# Designing a minibinder for a charged protein surface

How does a small protein grip a surface where charged side chains stand beside nonpolar ones? Charged groups are comfortable in water, and drawing them into an interface costs energy unless they meet suitable partners. That is the problem posed by this target, a dinitrogenase iron-molybdenum cofactor biosynthesis domain-containing protein from the TACK group of archaea.

Target sequence: MIKIAPKKGHLGEKMVRLVIPTEDGNGLDARLSQHFGRAPYFVVVEIQGDKVASVQAVPNQSEHFGGYGLPPDLILQLRPDAVITFGMGPRAISRFQEAGVAVYRAQSETVKENVEAYLQGKLEELTEGCGKSRHGEECQKHQ

Starting binder, 65 residues: SEEEYEEEFRRWSTEEIFRFLAREIGEERVRRVLRKMSEESIERRYGWDPELYVALLILWRRLNQ

Modelled complex:
Amino acid sequence: MIKIAPKKGHLGEKMVRLVIPTEDGNGLDARLSQHFGRAPYFVVVEIQGDKVASVQAVPNQSEHFGGYGLPPDLILQLRPDAVITFGMGPRAISRFQEAGVAVYRAQSETVKENVEAYLQGKLEELTEGCGKSRHGEECQKHQ
Amino acid sequence: SEEEYEEEFRRWSTEEIFRFLAREIGEERVRRVLRKMSEESIERRYGWDPELYVALLILWRRLNQ
């Protein structure tokens, strides 16, 4: 069971919790993993308003590292609002979508850079299959 | 994609796939998958990672034919 502090700010300004799979536990300076579920750590960043409120790193204790549970399930136990990663297979994307968790494509090597990009609205959301746009335009291309 | 990984790993020898998987998830775990798991269990446990899933499935099928 991964231990993480409960989300804060429910009675005040909206709190957003990001989970970022990383190669090390160095918080905002951690480097992202290329494969979300093989990452040795998950960095948990809490944002209140437009500011980073906290940063924690938790070890990936999935079956991949001799523990229990599958990586998507362990990430979901951290109760993220979004995950930031370089890539993710369609089965995992579907799992996060069913749980109401957005998945964003990382643009940079460090947690800090990707969190800044997230705050600026620069990260692209990853979706399963054909990504028909729901912003009023129909996209029929498969990319 | 799974299709791209399938095309790639089908070109690999059985030994090459085994060594790749041993590096990624450990030799003991690869051997346990080969001895103890069904295709359904491999999909359930590794389907979240298309590269690992396809490599394991191809290796498993080759050694169980």

All the structures and binding effects described here are computed, and none has been measured.

In the starting model, the target's Arg38 forms salt bridges with the binder's Glu24, Asp49 and Glu51, and rests against its Leu52. The target's Arg91 pairs with binder Glu2 and Glu43. Target Glu63 pairs with binder Arg45, while its backbone hydrogen-bonds to binder Arg29. The binder's Trp48 lies against the target's Phe36, Gly37, Pro71 and Pro72, and binder Pro50 meets target Gly89.

Each trial is compared with the parent sequence, meaning the best design up to that point. All substitutions are in the binder.

## Trial 1: S41E + R44E

With S41E + R44E, the design is predicted to bind more tightly. Both positions lie in helix 4. Before and after, residue 41 has no lasting target contact and residue 44 only grazes target Leu70. Elsewhere, binder Tyr53 now settles against target Arg91. A more negative helix may suit that arginine's surroundings, though neither substitution can be credited alone. Both are carried forward.

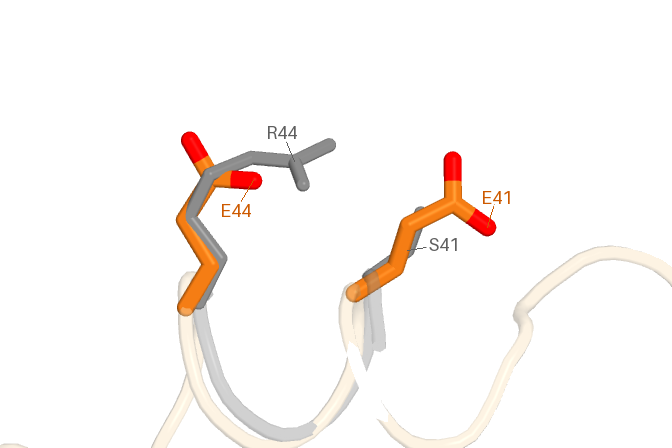
R44E and S41E, with old side chains in gray and new ones in orange; target residues, blue in the close-ups, are too distant to appear here. Only one of the repeated predictions is pictured each time, with dashes for its possible hydrogen bonds; the text follows the consensus of the predictions, so the two can differ.

## Trial 2: M37F + Y46F

M37F + Y46F is predicted to be helpful. A loop methionine becomes aromatic and a helix 4 tyrosine loses its hydroxyl, with neither position steadily touching the target in either form. Binder Arg29, however, now lies against target Glu63 and forms a salt bridge with it, suggesting an indirect effect through the binder's shape. The pair joins the parent sequence.

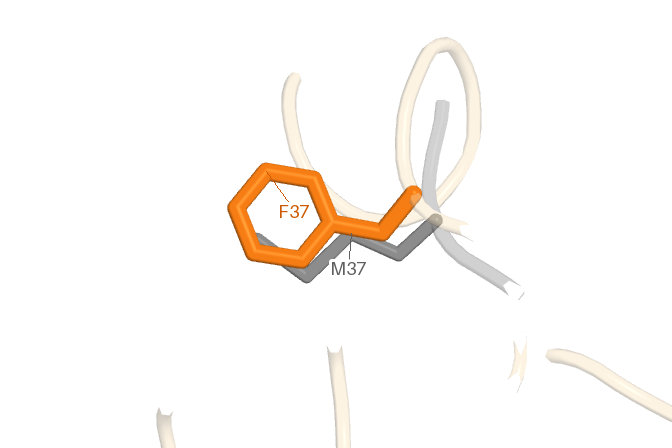
M37F, with no target residue near enough to draw.

## Trial 3: V30L + I58V

Tighter binding is predicted for V30L + I58V. Residue 30 in helix 3 gains a carbon, and residue 58 in helix 5 loses one. Neither engages the target before or after, so the contacts do not explain the gain. Both substitutions are kept.

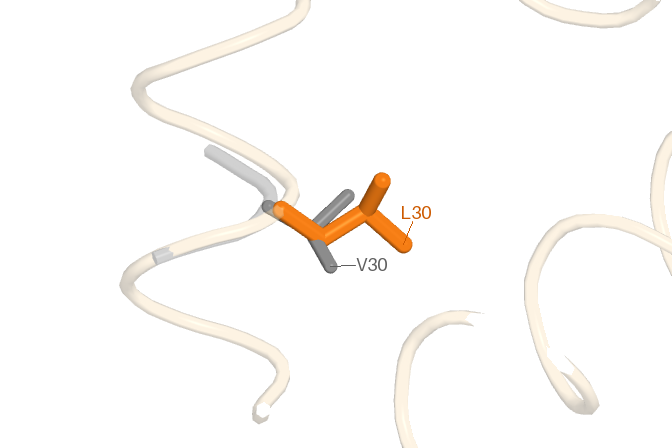
V30L, with no target residue in drawing range.

## Trial 4: D49F + E51Y

D49F + E51Y is predicted to be very harmful. In the parent sequence, Asp49 in a loop and Glu51 in helix 5 both form salt bridges with target Arg38. With aromatic rings there, the binder cannot be placed reliably on the target, probably because the rings do not balance the arginine's charge. The pair is discarded.

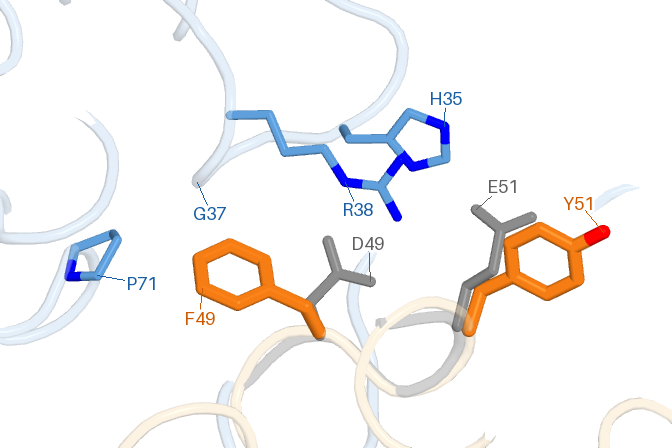
D49F and E51Y overlaid on the parent's pose, with target His35, Gly37, Arg38 and Pro71.

## Trial 5: E43D + E51H

The E43D + E51H variant is predicted to bind far more weakly and is dropped. In helix 4, the shorter Asp43 keeps the salt bridge to target Arg91 but no longer packs against it. His51 touches target His35 and trades the salt bridge to target Arg38 for a hydrogen bond. Binder Glu2 and Tyr53 also let go of Arg91. New contacts between binder Tyr5 and target Gln143 apparently cannot offset a looser hold on both arginines.

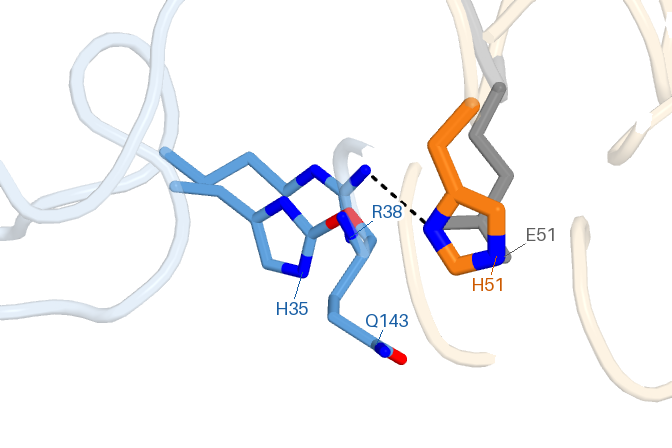
E51H beside target His35, Arg38 and Gln143.

## Trial 6: R29L + E44D

Much weaker binding is predicted for R29L + E44D, so the parent sequence stands. Arg29 in helix 3 offers target Glu63 both packing and an opposite charge, whereas leucine hardly reaches it. Residue 44 still just brushes target Leu70, and the binder shifts on the target. The lost salt bridge is the likelier cause, although the substitutions are not tested separately.

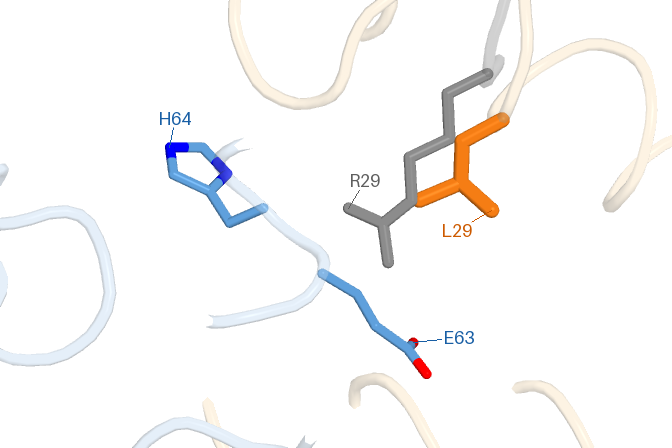
R29L with target Glu63 and His64.

## Trial 7: E43I + L52F

E43I + L52F is predicted to do great harm and is not kept. Isoleucine removes the charge that pairs with target Arg91, while phenylalanine adds bulk in helix 5 where Leu52 fits against target Arg38. No dependable binding arrangement emerges, perhaps because both arginine sites are disturbed at once.

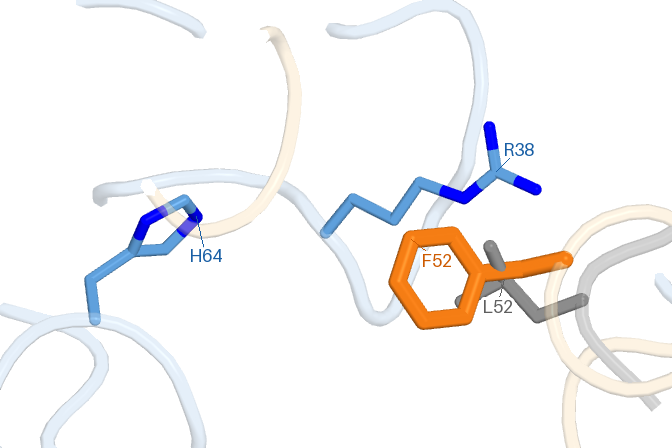
L52F near target Arg38 and His64.

## Trial 8: E44A + L52E

With E44A + L52E, the design is predicted to bind much more weakly, and the pair is set aside. Glu44 only skims target Leu70 in the parent, but Leu52 lies against target Arg38. Another acid near an arginine might seem attractive, yet it could crowd the binder's nearby acids while removing nonpolar surface. The variant's placement is too uncertain to confirm this.

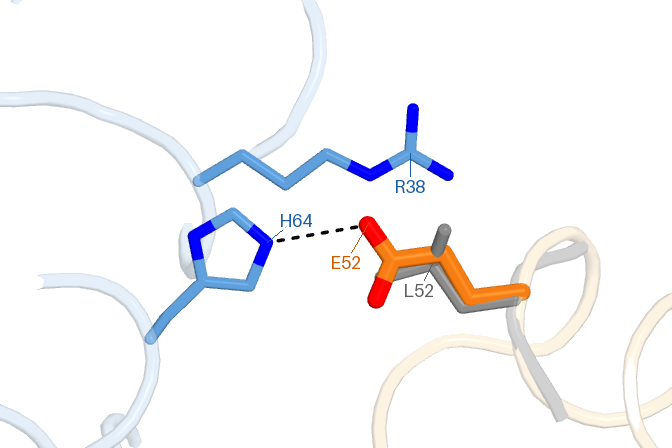
L52E near target Arg38 and His64.

## Trial 9: E24D + D49T

E24D + D49T is predicted to be strongly harmful and is left behind. Glu24 in helix 2 and Asp49 both pair with target Arg38 in the parent. Aspartate at 24 keeps the charge with less reach, and threonine at 49 is neutral. The model finds no convincing fit, consistent with Arg38 needing well-positioned acids.

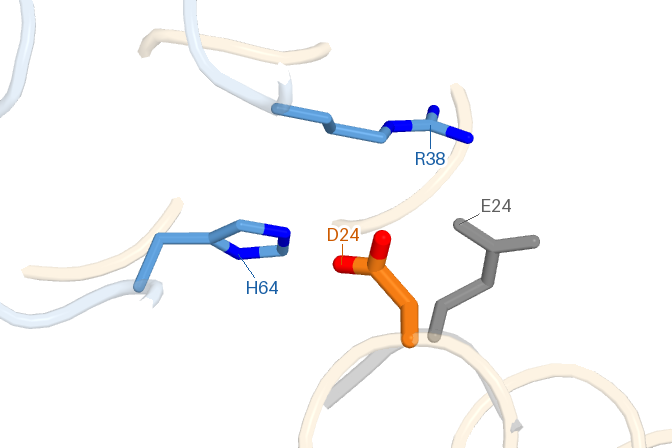
E24D superimposed on the parent's pose, with target Arg38 and His64.

## Trial 10: E2Y + Y53D

The prediction for E2Y + Y53D is far weaker binding, and neither substitution is retained. Glu2 in helix 1 and Tyr53 in helix 5 both contact target Arg91 in the parent. Tyr2 instead lies against target Ser133 and Arg134, and Asp53 forms a salt bridge with Arg134, which also picks up binder Glu39 and Glu43. Engaging this other arginine seems a poor exchange for the contacts lost at Arg91.

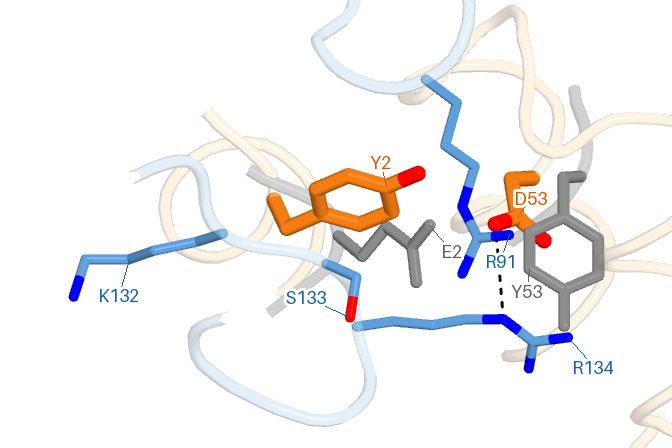
E2Y and Y53D with target Arg91, Lys132, Ser133 and Arg134.

## Trial 11: E8R + K36Y

E8R + K36Y is predicted to be harmless, leaving binding about the same. Position 8 in helix 1 and position 36 in helix 3 make no persistent target contact in either version, which may be why even a charge reversal is tolerated. With no clear gain, the parent sequence stays.

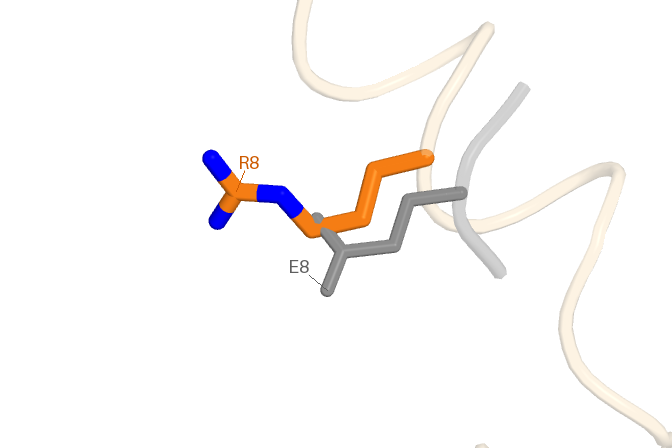
E8R, with no target residue close enough to show.

## Trial 12: E43L + E51L

A binder carrying E43L + E51L is predicted to bind far more weakly and goes no further. Leucine suits a helix, but cannot reproduce the salt bridges from Glu43 to target Arg91 and from Glu51 to target Arg38. The modelled complex becomes ill-defined, suggesting that nonpolar surface is no replacement for these charges.

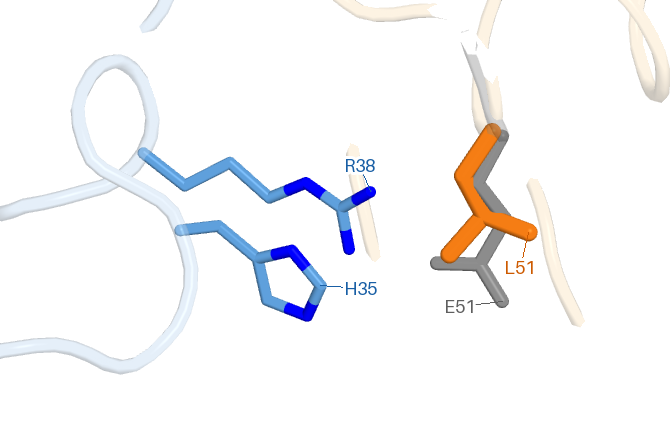
E51L overlaid on the parent's pose, beside target His35 and Arg38.

## Trial 13: E2R + R29N

E2R + R29N is predicted to be very harmful and is rejected. Arginine puts a positive charge where Glu2 pairs with target Arg91, and the short, neutral asparagine cannot supply Arg29's salt bridge to target Glu63. Either could account for the decline, but the variant has no trustworthy position from which to read new contacts.

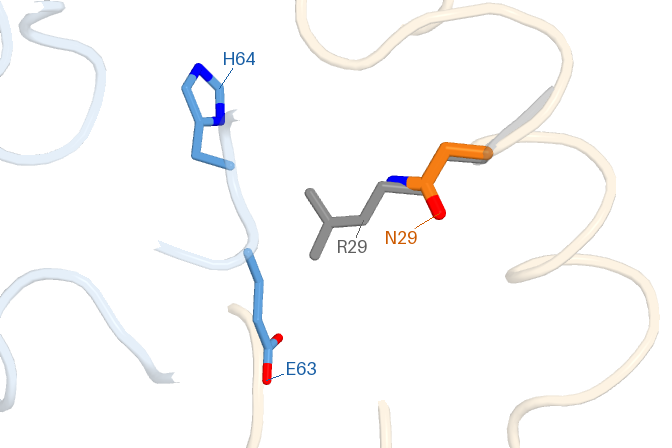
R29N placed on the parent's pose, with target Glu63 and His64.

## Trial 14: E2I + E43R

For E2I + E43R, predicted binding is much weaker, and the parent sequence is unchanged. Both of the original glutamates pair with target Arg91. Ile2 has no stable contact, Arg43 brings its positive charge close to Arg91, and binder Tyr53 loses its packing there. Attraction at this site appears to give way to repulsion.

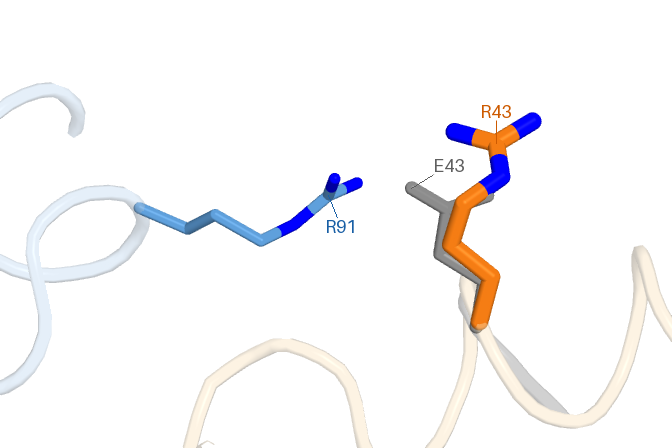
E43R next to target Arg91.

## Trial 15: E44F + E51A

E44F + E51A is predicted to be highly harmful and is not adopted. Phe44, like the glutamate before it, makes only glancing contact with target Leu70. Ala51 scarcely reaches target Arg38, so that salt bridge disappears. Binder Trp48 now leans on Arg38, but this seems not to make up for the missing charge.

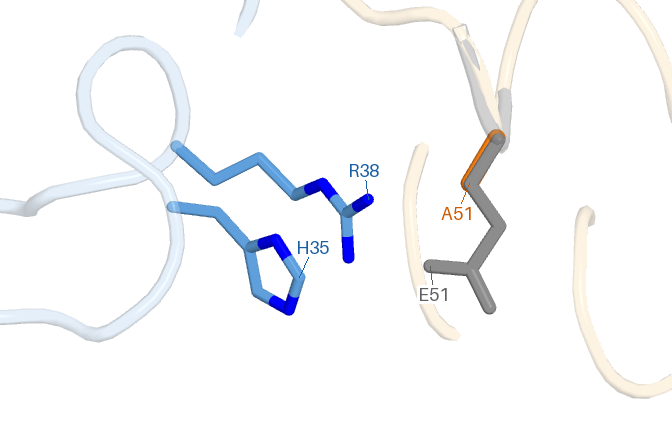
E51A with target His35 and Arg38.

## Trial 16: E24I + E43K

The E24I + E43K design is predicted to bind much more weakly and is discarded. Ile24 still touches target Arg38, but packing replaces the salt bridge. Lys43 sets a positive charge near target Arg91, where glutamate provides a negative one. Both substitutions plausibly worsen the charge match.

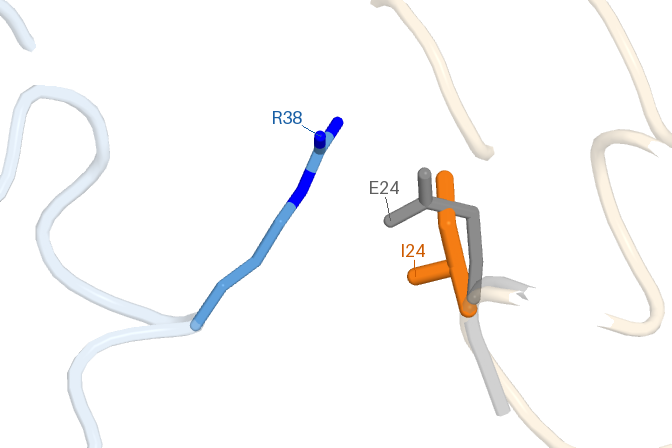
E24I beside target Arg38.

## Trial 17: R29K + D49N

Far weaker binding is predicted for R29K + D49N, and neither is kept. Lysine retains the charge that Arg29 offers target Glu63, but has less reach and a different hydrogen-bonding geometry. Asparagine resembles Asp49 in shape but lacks its charge for target Arg38. Even these conservative swaps leave the binder's placement unresolved, hinting that the pairings are exacting.

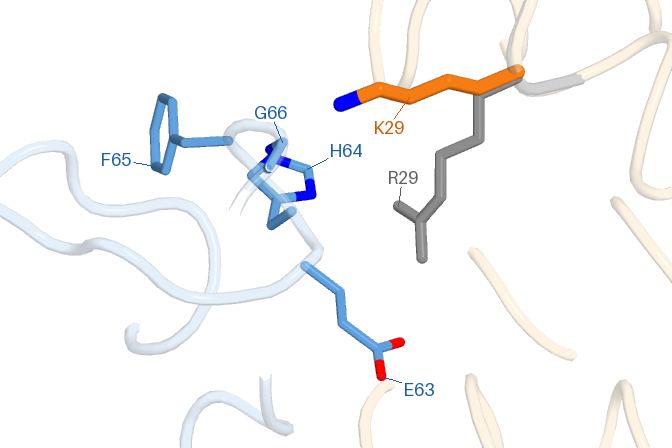
R29K superimposed on the parent's pose, with target Glu63, His64, Phe65 and Gly66.

## Trial 18: R29N + G47M

R29N + G47M is predicted to be severely harmful and is dropped. Asparagine again removes the charge facing target Glu63. Gly47, which lightly touches target Arg91, sits in the loop beside binder Trp48, where methionine might restrict the backbone or get in the way. No reliable complex is obtained, so these explanations remain tentative.

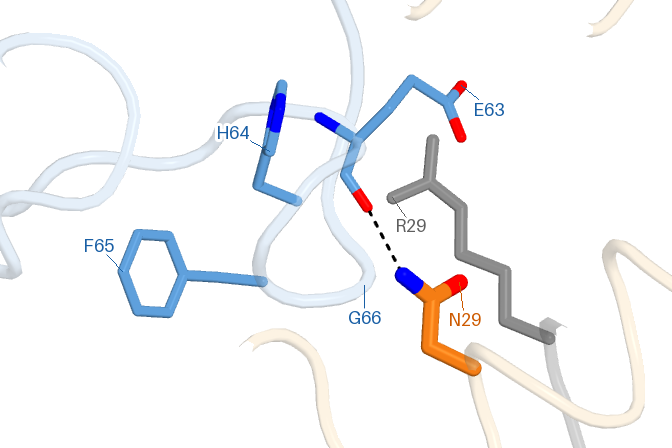
R29N near target Glu63, His64, Phe65 and Gly66.

## The resulting design

The best design comes from trial 3 and carries V30L + M37F + S41E + R44E + Y46F + I58V.

Final sequence: SEEEYEEEFRRWSTEEIFRFLAREIGEERLRRVLRKFSEEEIEERFGWDPELYVALLVLWRRLNQ

It is predicted to bind far more tightly than the starting design, and its interface is modelled with confidence. None of the substituted residues makes substantial contact with the target. The new interactions come from unchanged binder residues: Tyr53 meets target Arg91, Arg29 pairs with target Glu63, and Trp48 also reaches target His64.

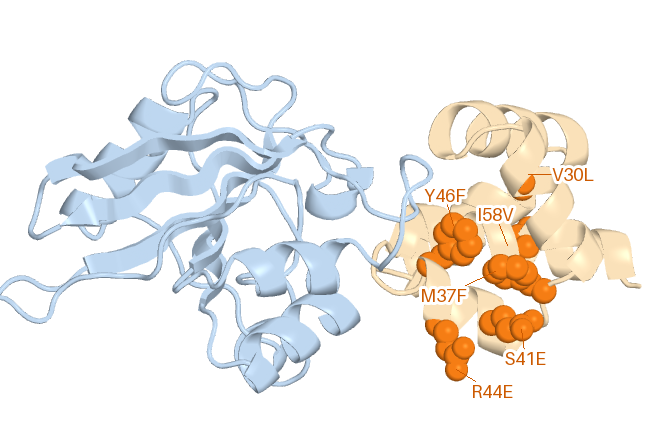
The final complex, with the target in pale blue, the binder in pale orange and side chains that differ from the start as orange spheres.

## What this target wants from a binder

The predictions favor acids facing the target's arginines, supported by close packing. At target Arg38, that means binder Glu24, Asp49 and Glu51, with the nonpolar Leu52 alongside. At target Arg91, it means binder Glu2 and Glu43, with the aromatic Tyr53. Target Glu63 is matched by arginines at binder positions 29 and 45, while binder Trp48 and Pro50 cover the site's phenylalanine, proline and glycine surfaces. Positions 45, 48 and 50 are never varied, so their roles rest on the modelled contacts alone.

Because substitutions come in pairs, the recurring patterns are firmer than any verdict on one residue. The predictions disfavor neutralizing, reversing or shortening the charged side chains that form salt bridges, and putting a ring or an acid at binder position 52. They favor keeping that network intact and refining the positions around it, with acids at binder positions 41 and 44 and modest nonpolar changes away from the contact surface.